# Substitutions in a minibinder against a thioesterase

The target is a thioesterase from Alphaproteobacteria.

Target sequence: MSENPDIADYPFQVSENVRFSETDQMGHVNNTVFGVYFEIGRSTYLSENGFYGQDQVGFVIVKTEITFRGMILWPGRVTIGTRVGRVGTSSFDMEQLLMQDDRIVGSAMSTMVVIDLETNSATPIPDAIRAVLNA

Starting binder: GKYRLTATLRAKLPFLDEYLYITISIEEVDESELEYYKNQAKESALSEFKRSSAYDFYIESNGDGDDDDIDFEIELEPIDEEEEKQ

Backbone model:
């Protein structure tokens, strides 16, 4: 197994333009914006795969790990790759890679828990969602 | 030398009887930049917390963003291989 992750191993991809307002006085994107890019990747995955269309459930992050690996520069674009990792009974992992050009600039791993909105407690992943996570 | 910097924020989740863990890691931080990257990691962790559902509850319950239910730790791991190992 390669220690160098490849964006091609992250089949769900979203690209974003870097905005000048996201840079600091040194011309580098503020590190807090990495988290925003990762959030865009996760939210777009959930939205495009119909997760938000499931009534009575919500999704809560209980763990997120973000690693800064390089600088993001303006002007330019970034690509956020997202893939599913572990799938449990009520939780699943989302693994992400952030690229600018051919450079890995960051990575993340987040654990999501499915919540029953009537009880506000963890609930088993609905079958429709589980089928997508396992595809 | 160089360091791997890790900042971990832990906050109680009000309805899951669990904690939210946010970990920010910065690879290869030069010693001369440690203070800058410590602040960057703290800001990044707080930004993630403020976008979380835990934060919404935190503000609602007694809400002015009180730090009592947030634990924050910074860890530095040296990665300089010249330090007399050979």

All structures and outcomes here are computed predictions, not experimental measurements.

## Phe15Gln, Thr23Arg, Ile24Trp, Arg51Asn

In the starting binder, Phe15 touches target Val60 and Asn120, Thr23 touches Glu65, Ile24 meets Ile66 and Phe68, and Arg51 pairs with Glu39. The predicted effect of replacing all four is a large impairment. Arg23 gains a salt bridge to target Glu65 and Trp24 reaches Phe34, but Gln15 and Asn51 nearly disengage, which may outweigh those gains.

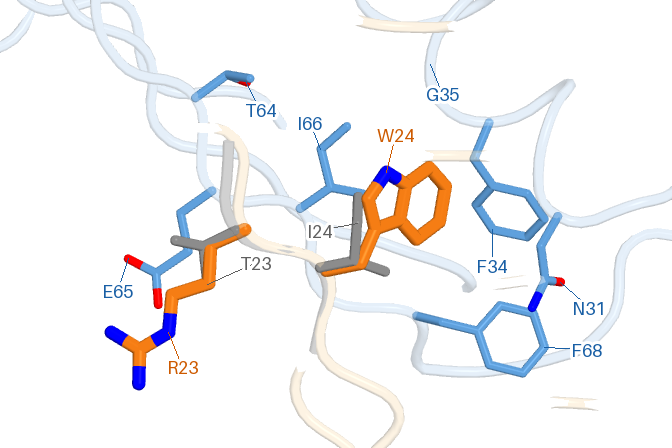
Thr23Arg and Ile24Trp (old side chains gray, new orange) beside target Phe34, Glu65 and Ile66 (blue). In every panel, a dashed line is a polar contact in that particular model; the text counts only contacts that most of the models share.

## Leu16Arg, Tyr21Trp, Ile26Tyr, Ser47Ala

Binder Leu16 contacts target Ile115 and Ser121, Tyr21 makes backbone hydrogen bonds with Val62 and Thr64, Ile26 touches Phe68, and Ser47 touches Thr32. These substitutions make for an essentially unchanged binder in the prediction. Trp21 reaches target Lys63 and Tyr26 hydrogen-bonds to Asn31, possibly offsetting Arg16's poorer packing.

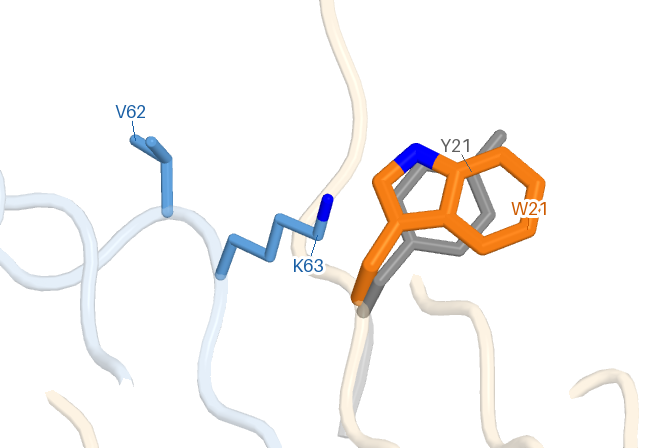
Tyr21Trp beside target Val62 and Lys63.

## Leu20Phe, Gln40Met

Binder Leu20 rests on target Ile61 and Val62, while Gln40 grazes Asn31. After both substitutions, the binder is expected to bind more loosely. Phe20 keeps the same partners and Met40 settles against target Asn31, so the contacts do not explain the decline.

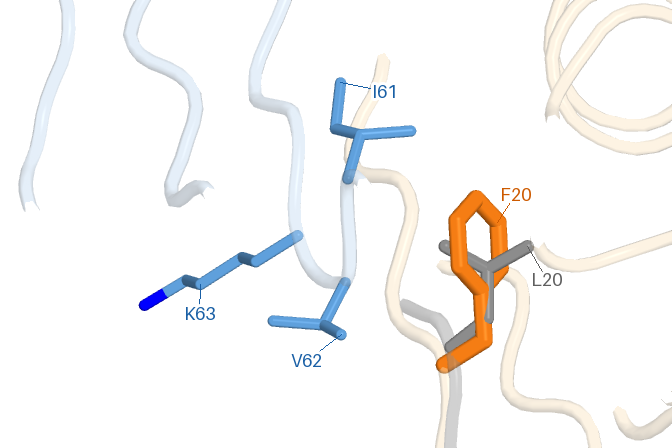
Leu20Phe beside target Ile61 and Val62.

## Leu20Lys, Tyr21Arg, Tyr37Met, Ser44Gln

Binder Leu20 and Tyr21 adjoin target Val62, while in the first helix Tyr37 skims Asn31 and Ser44 touches Thr32 and Phe68. The modelled result is a severe impairment. Lys20 and Gln44 gain hydrogen bonds to the target backbone, but binder Glu27 loses its salt bridge to target Arg69. Placing lysine's charge against hydrophobic residues may also be costly.

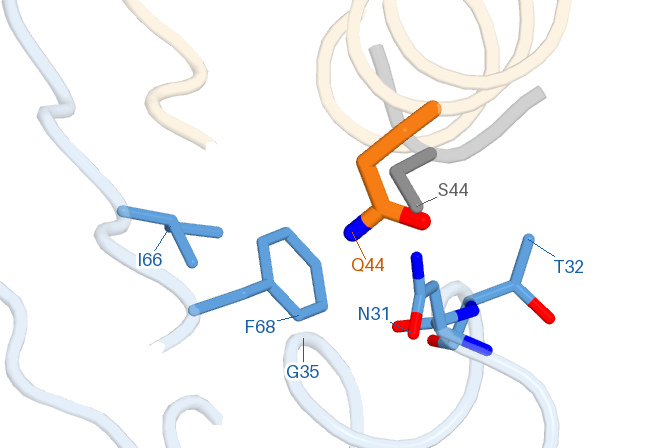
Ser44Gln beside target Thr32 and Phe68.

## Phe15Leu, Leu16Pro, Ile24Met, Glu48Asp

The binder's loop residues Phe15 and Leu16 cover target Val60 and Ile115, and Ile24 and Glu48 both touch Ile66. This set makes for a worse predicted binder. Met24 keeps its partners, but Leu15 shifts to target Ile115, Pro16 loses steady contact and Asp48 hardly reaches Ile66, suggesting that lost packing is responsible.

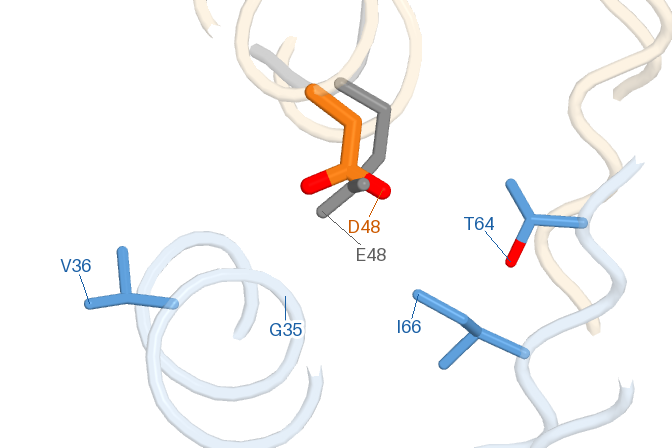
Glu48Asp beside target Gly35, Thr64 and Ile66.

## Glu27Asp, Glu48Tyr

Binder Glu27 bonds to target Arg69 and the Phe68 backbone, and Glu48 lies against Ile66. With both replaced, the binder is predicted to bind far more loosely. Asp27 loses both bonds, perhaps through shorter reach. Tyr48 contacts target Gly35 and Ile66, though its bulk may fit poorly.

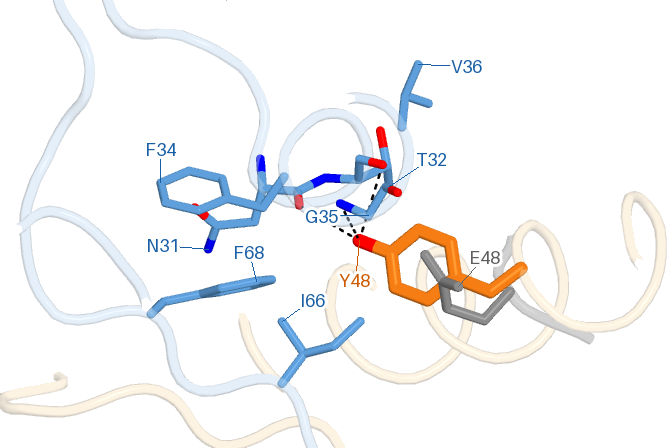
Glu48Tyr beside target Gly35 and Ile66.

## Tyr21Thr, Thr23Ile, Ser44Val, Phe57Lys

Binder Tyr21 and Thr23 pair with the target strand from Val62 to Ile66, Ser44 touches Thr32 and Phe68, and Phe57 has no steady partner. The computed effect is an improvement, and this mutant becomes the best design so far. Val44 adds contact with target Asn31, and binder Ser25 and Gln40 gain hydrogen bonds to target Glu65 and Asn31, although Glu27 loses its backbone bond. Beta-branched Thr21 and Ile23 plausibly suit the strand, but no substitution can be credited individually.

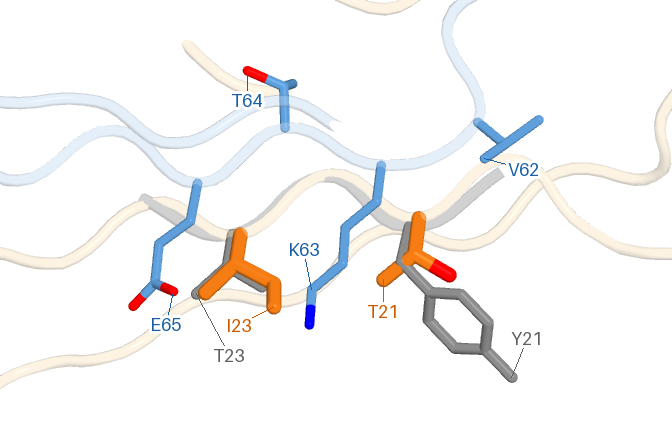
Thr23Ile and Tyr21Thr along target Val62 to Glu65.

## Phe15Gly, Ile23Thr, Ser47Ala, Ile70Phe

In the updated binder, Phe15, Ile23 and Ser47 touch target Val60, Glu65 and Thr32, respectively, while Ile70 makes no steady contact. The substitutions make for a weaker modelled binder. Thr23 and Ala47 keep their partners, whereas Gly15 trades packing against target Val60 for a backbone hydrogen bond to Asn120, probably a poor exchange.

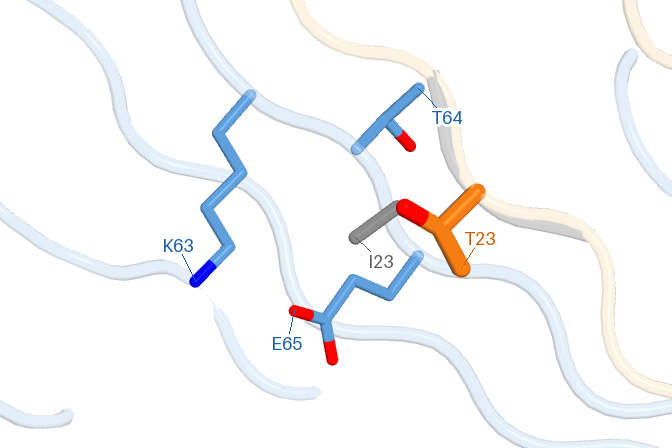
Ile23Thr beside target Thr64 and Glu65.

## Ile22Leu, Ile24Leu

Binder Ile22 sits on target Thr64, and Ile24 on Ile66 and Phe68. After the switch to leucines, looser binding is expected. Both retain their partners, though binder Ser25 loses its hydrogen bond to target Glu65. Leucine lacks beta-branching and may support the strand less well.

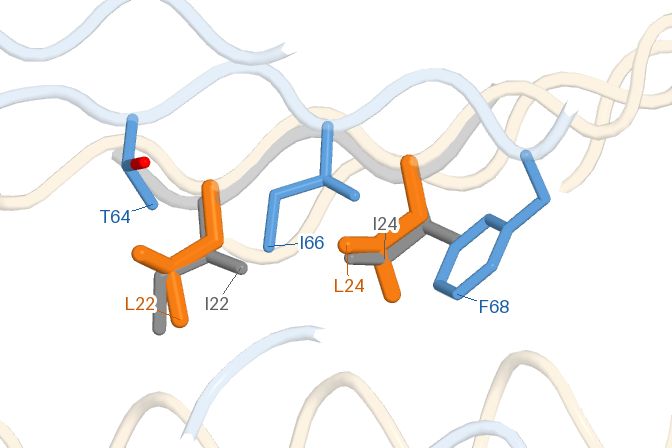
Ile24Leu and Ile22Leu beside target Thr64, Ile66 and Phe68.

## Phe15Ile, Ile22Tyr

Binder Phe15 covers target Val60, and Ile22 meets Thr64. The prediction for this pair is a large impairment. Tyr22 stays on target Thr64, while Ile15 leaves Val60 for Asn120. Uncovering that hydrophobic residue may contribute, despite extra packing by binder Leu16.

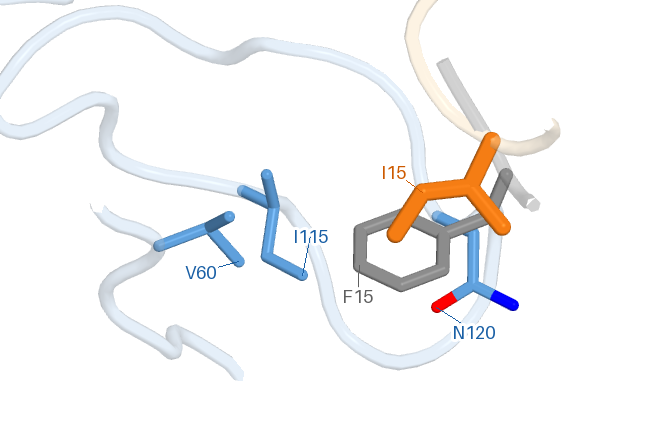
Phe15Ile beside target Val60, Ile115 and Asn120.

## Ile22Val, Ser25Thr

Binder Ile22 touches target Thr64, while Ser25 touches Thr67 and hydrogen-bonds to Glu65. These substitutions leave predicted binding about the same and are not carried forward. The bond to target Glu65 and the salt bridge to Arg69 disappear, but packing and strand pairing persist, suggesting that both lost interactions are dispensable.

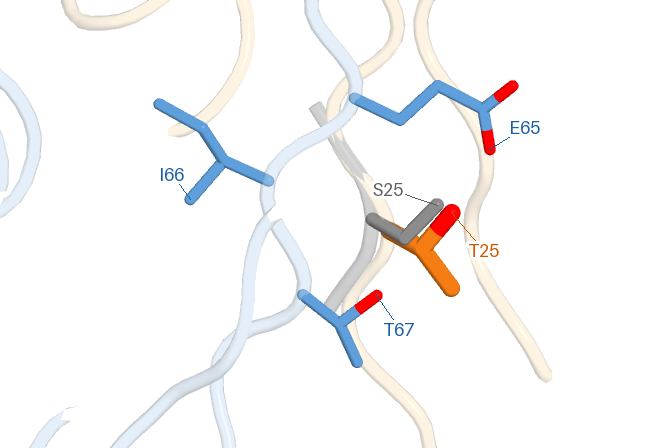
Ser25Thr beside target Glu65, Ile66 and Thr67.

## Leu13Phe, Leu20Arg, Glu43Lys, Glu48Asn

Binder Leu13 grazes target Val62, Leu20 covers Ile61 and Val62, Glu43 touches Thr32, and Glu48 touches Ile66. This mutant is expected to bind less tightly. Phe13 gains packing against target Val60 and Val62, but Arg20 leaves Val62, and Lys43 and Asn48 keep only marginal contacts. These losses probably dominate.

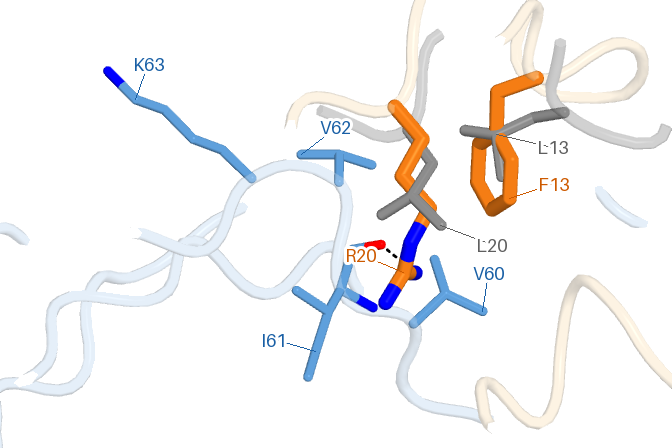
Leu20Arg and Leu13Phe beside target Val60, Ile61 and Val62.

## Leu16Lys, Leu20Thr, Ser47Glu, Glu48Arg

Binder Leu16, Leu20, Ser47 and Glu48 contact target Ser121, Val62, Thr32 and Ile66, respectively. The computed outcome is a large impairment. Arg48 forms a salt bridge with target Glu39 but sits near Arg42, and the other three new residues make only glancing contact. Charge repulsion and lost packing may both contribute.

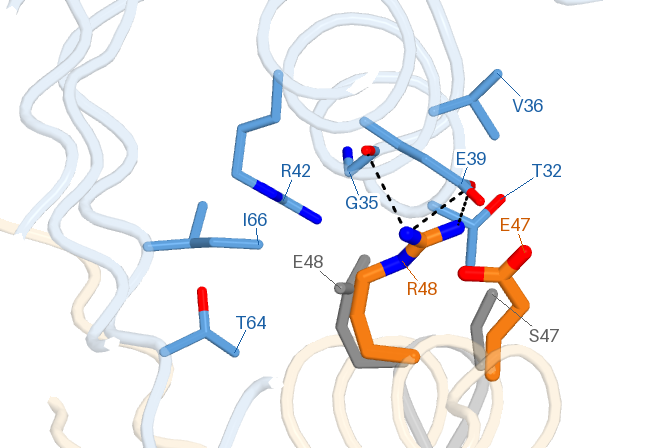
Glu48Arg and Ser47Glu beside target Thr32, Glu39 and Arg42.

## Glu18Asp, Thr21Ala, Ile22Leu, Arg51Met

Binder Glu18 has no steady partner, Thr21 and Ile22 adjoin target Thr64, and Arg51 touches Val36 and pairs with Glu39. Together the substitutions make for a much worse predicted binder. Met51 lies against target Gly35 and Val36 but cannot form the salt bridge. That loss may compound the weaker strand preference of Ala21 and Leu22.

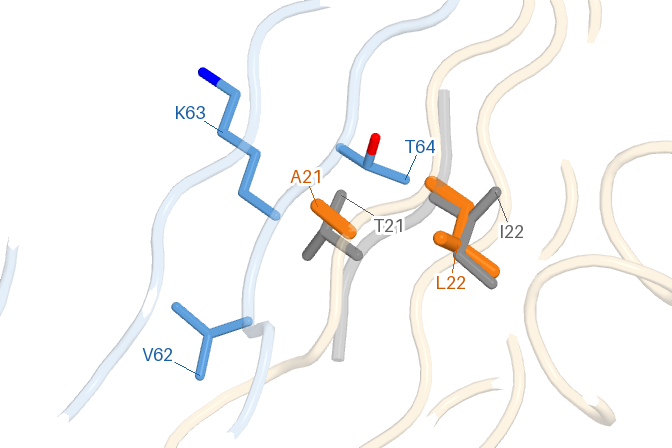
Thr21Ala and Ile22Leu beside target Val62 and Thr64.

## Leu16Met, Gln40Arg, Glu48Lys, Arg51Ser

Binder Leu16 and Glu48 touch target Ser121 and Ile66, while Gln40 and Arg51 bond to Asn31 and Glu39. After these substitutions, predicted binding is far looser. Arg40 bonds to target Asn30 instead, Met16 and Ser51 largely withdraw, and Lys48 approaches target Arg42. Losing salt bridges while bringing like charges together is a plausible cause.

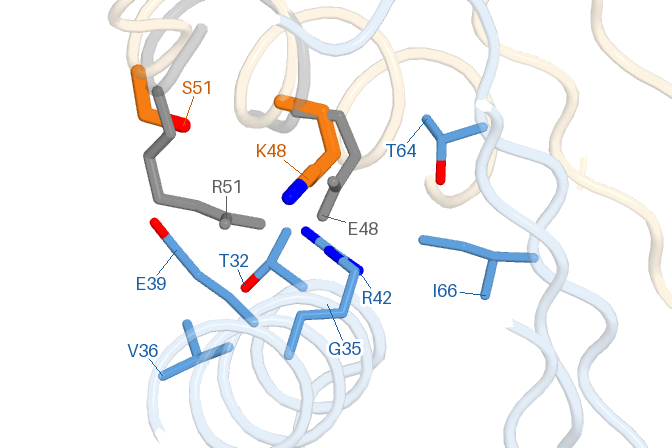
Glu48Lys and Arg51Ser beside target Glu39, Arg42 and Ile66.

## Tyr37Arg, Glu48Asp

Binder Tyr37 lacks steady contact in the best design so far, and Glu48 leans on target Ile66. The modelled effect is an impairment. Arg37 only brushes target Asn31, and Asp48 nearly loses Ile66, suggesting that aspartate is too short here.

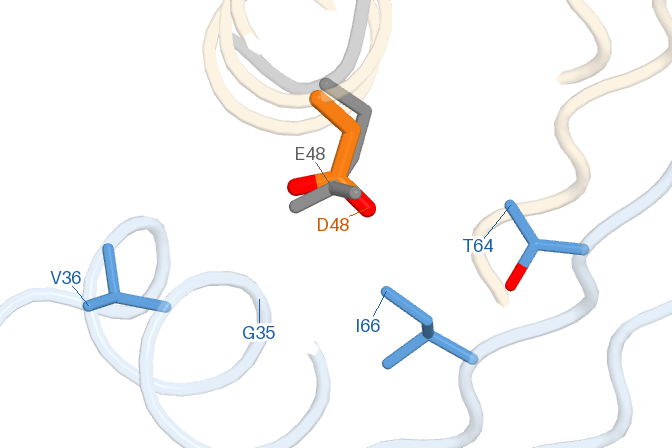
Glu48Asp near target Gly35, Val36 and Ile66.

## Tyr19Lys, Leu20Phe

Binder Tyr19 skims target Val62, and Leu20 rests on Ile61 and Val62. The pair makes for a poorer binder in the prediction. Both positions keep their contacts, so the cause is unclear, although binder Leu16 loses its hold on target Ser121.

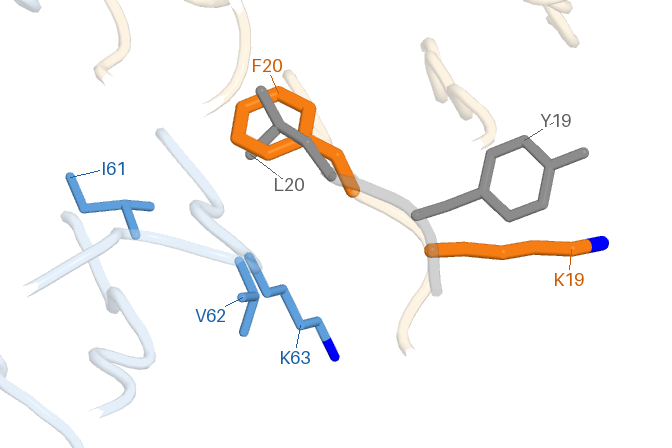
Leu20Phe and Tyr19Lys beside target Ile61 and Val62.

## Ser25Thr, Ile26Phe

Binder Ser25 contacts target Glu65 and Thr67, and Ile26 touches Phe68. After both substitutions, the binder is predicted to bind more tightly, and both are kept. Thr25 preserves strand pairing and Phe26 spans target Asn31 and Phe68, although the bonds to Glu65 and Arg69 are lost. The ring's broader packing may help, but it is not tested alone, and the earlier mutant containing Tyr26 shows no net gain.

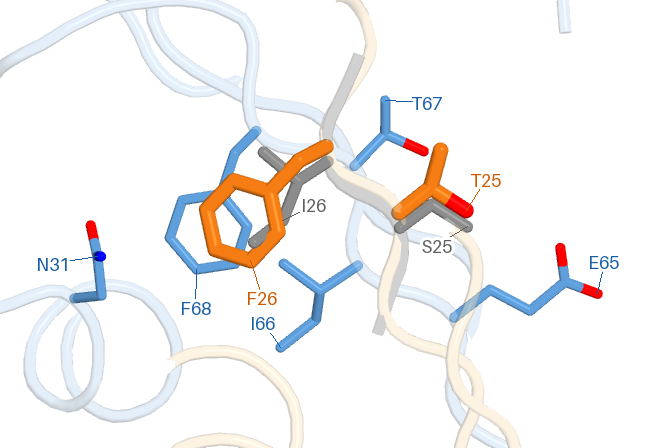
Ser25Thr and Ile26Phe beside target Asn31, Thr67 and Phe68.

## What this target wants from a binder

The best design overall carries Tyr21Thr, Thr23Ile, Ser25Thr, Ile26Phe, Ser44Val and Phe57Lys. It is predicted to bind better than the start, with a confidently modelled interface.

Final binder: GKYRLTATLRAKLPFLDEYLTIIITFEEVDESELEYYKNQAKEVALSEFKRSSAYDKYIESNGDGDDDDIDFEIELEPIDEEEEKQ

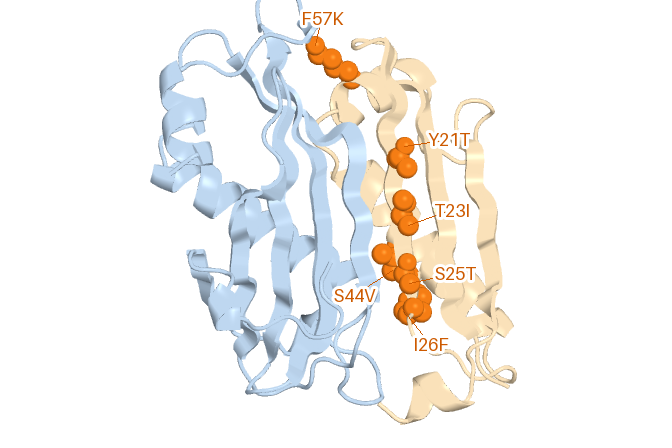
The final complex, with the target pale blue, the binder pale orange and side chains that differ from the start as orange spheres.

The predictions favor a binder strand whose positions 21, 23 and 25 pair with the backbone of target Val62, Thr64, Ile66 and Phe68. Beta-branched residues appear to suit binder positions 21 to 25. Hydrophobic side chains flank this stretch: Phe15 on target Val60, Leu16 on Ile115, Leu20 on Ile61 and Val62, and Phe26 on Asn31 and Phe68. The binder's helix adds Val44 against target Thr32 and Phe68, Glu48 against Ile66, and Arg51 paired with Glu39.

The predictions disfavor replacing binder Phe15, Leu20, Glu48 or Arg51, putting leucine at 22 or 24, and placing a positive charge at 48 near target Arg42. Extra hydrogen bonds often fail to make up for lost packing. Because every mutant combines substitutions, these preferences for individual positions remain inferences.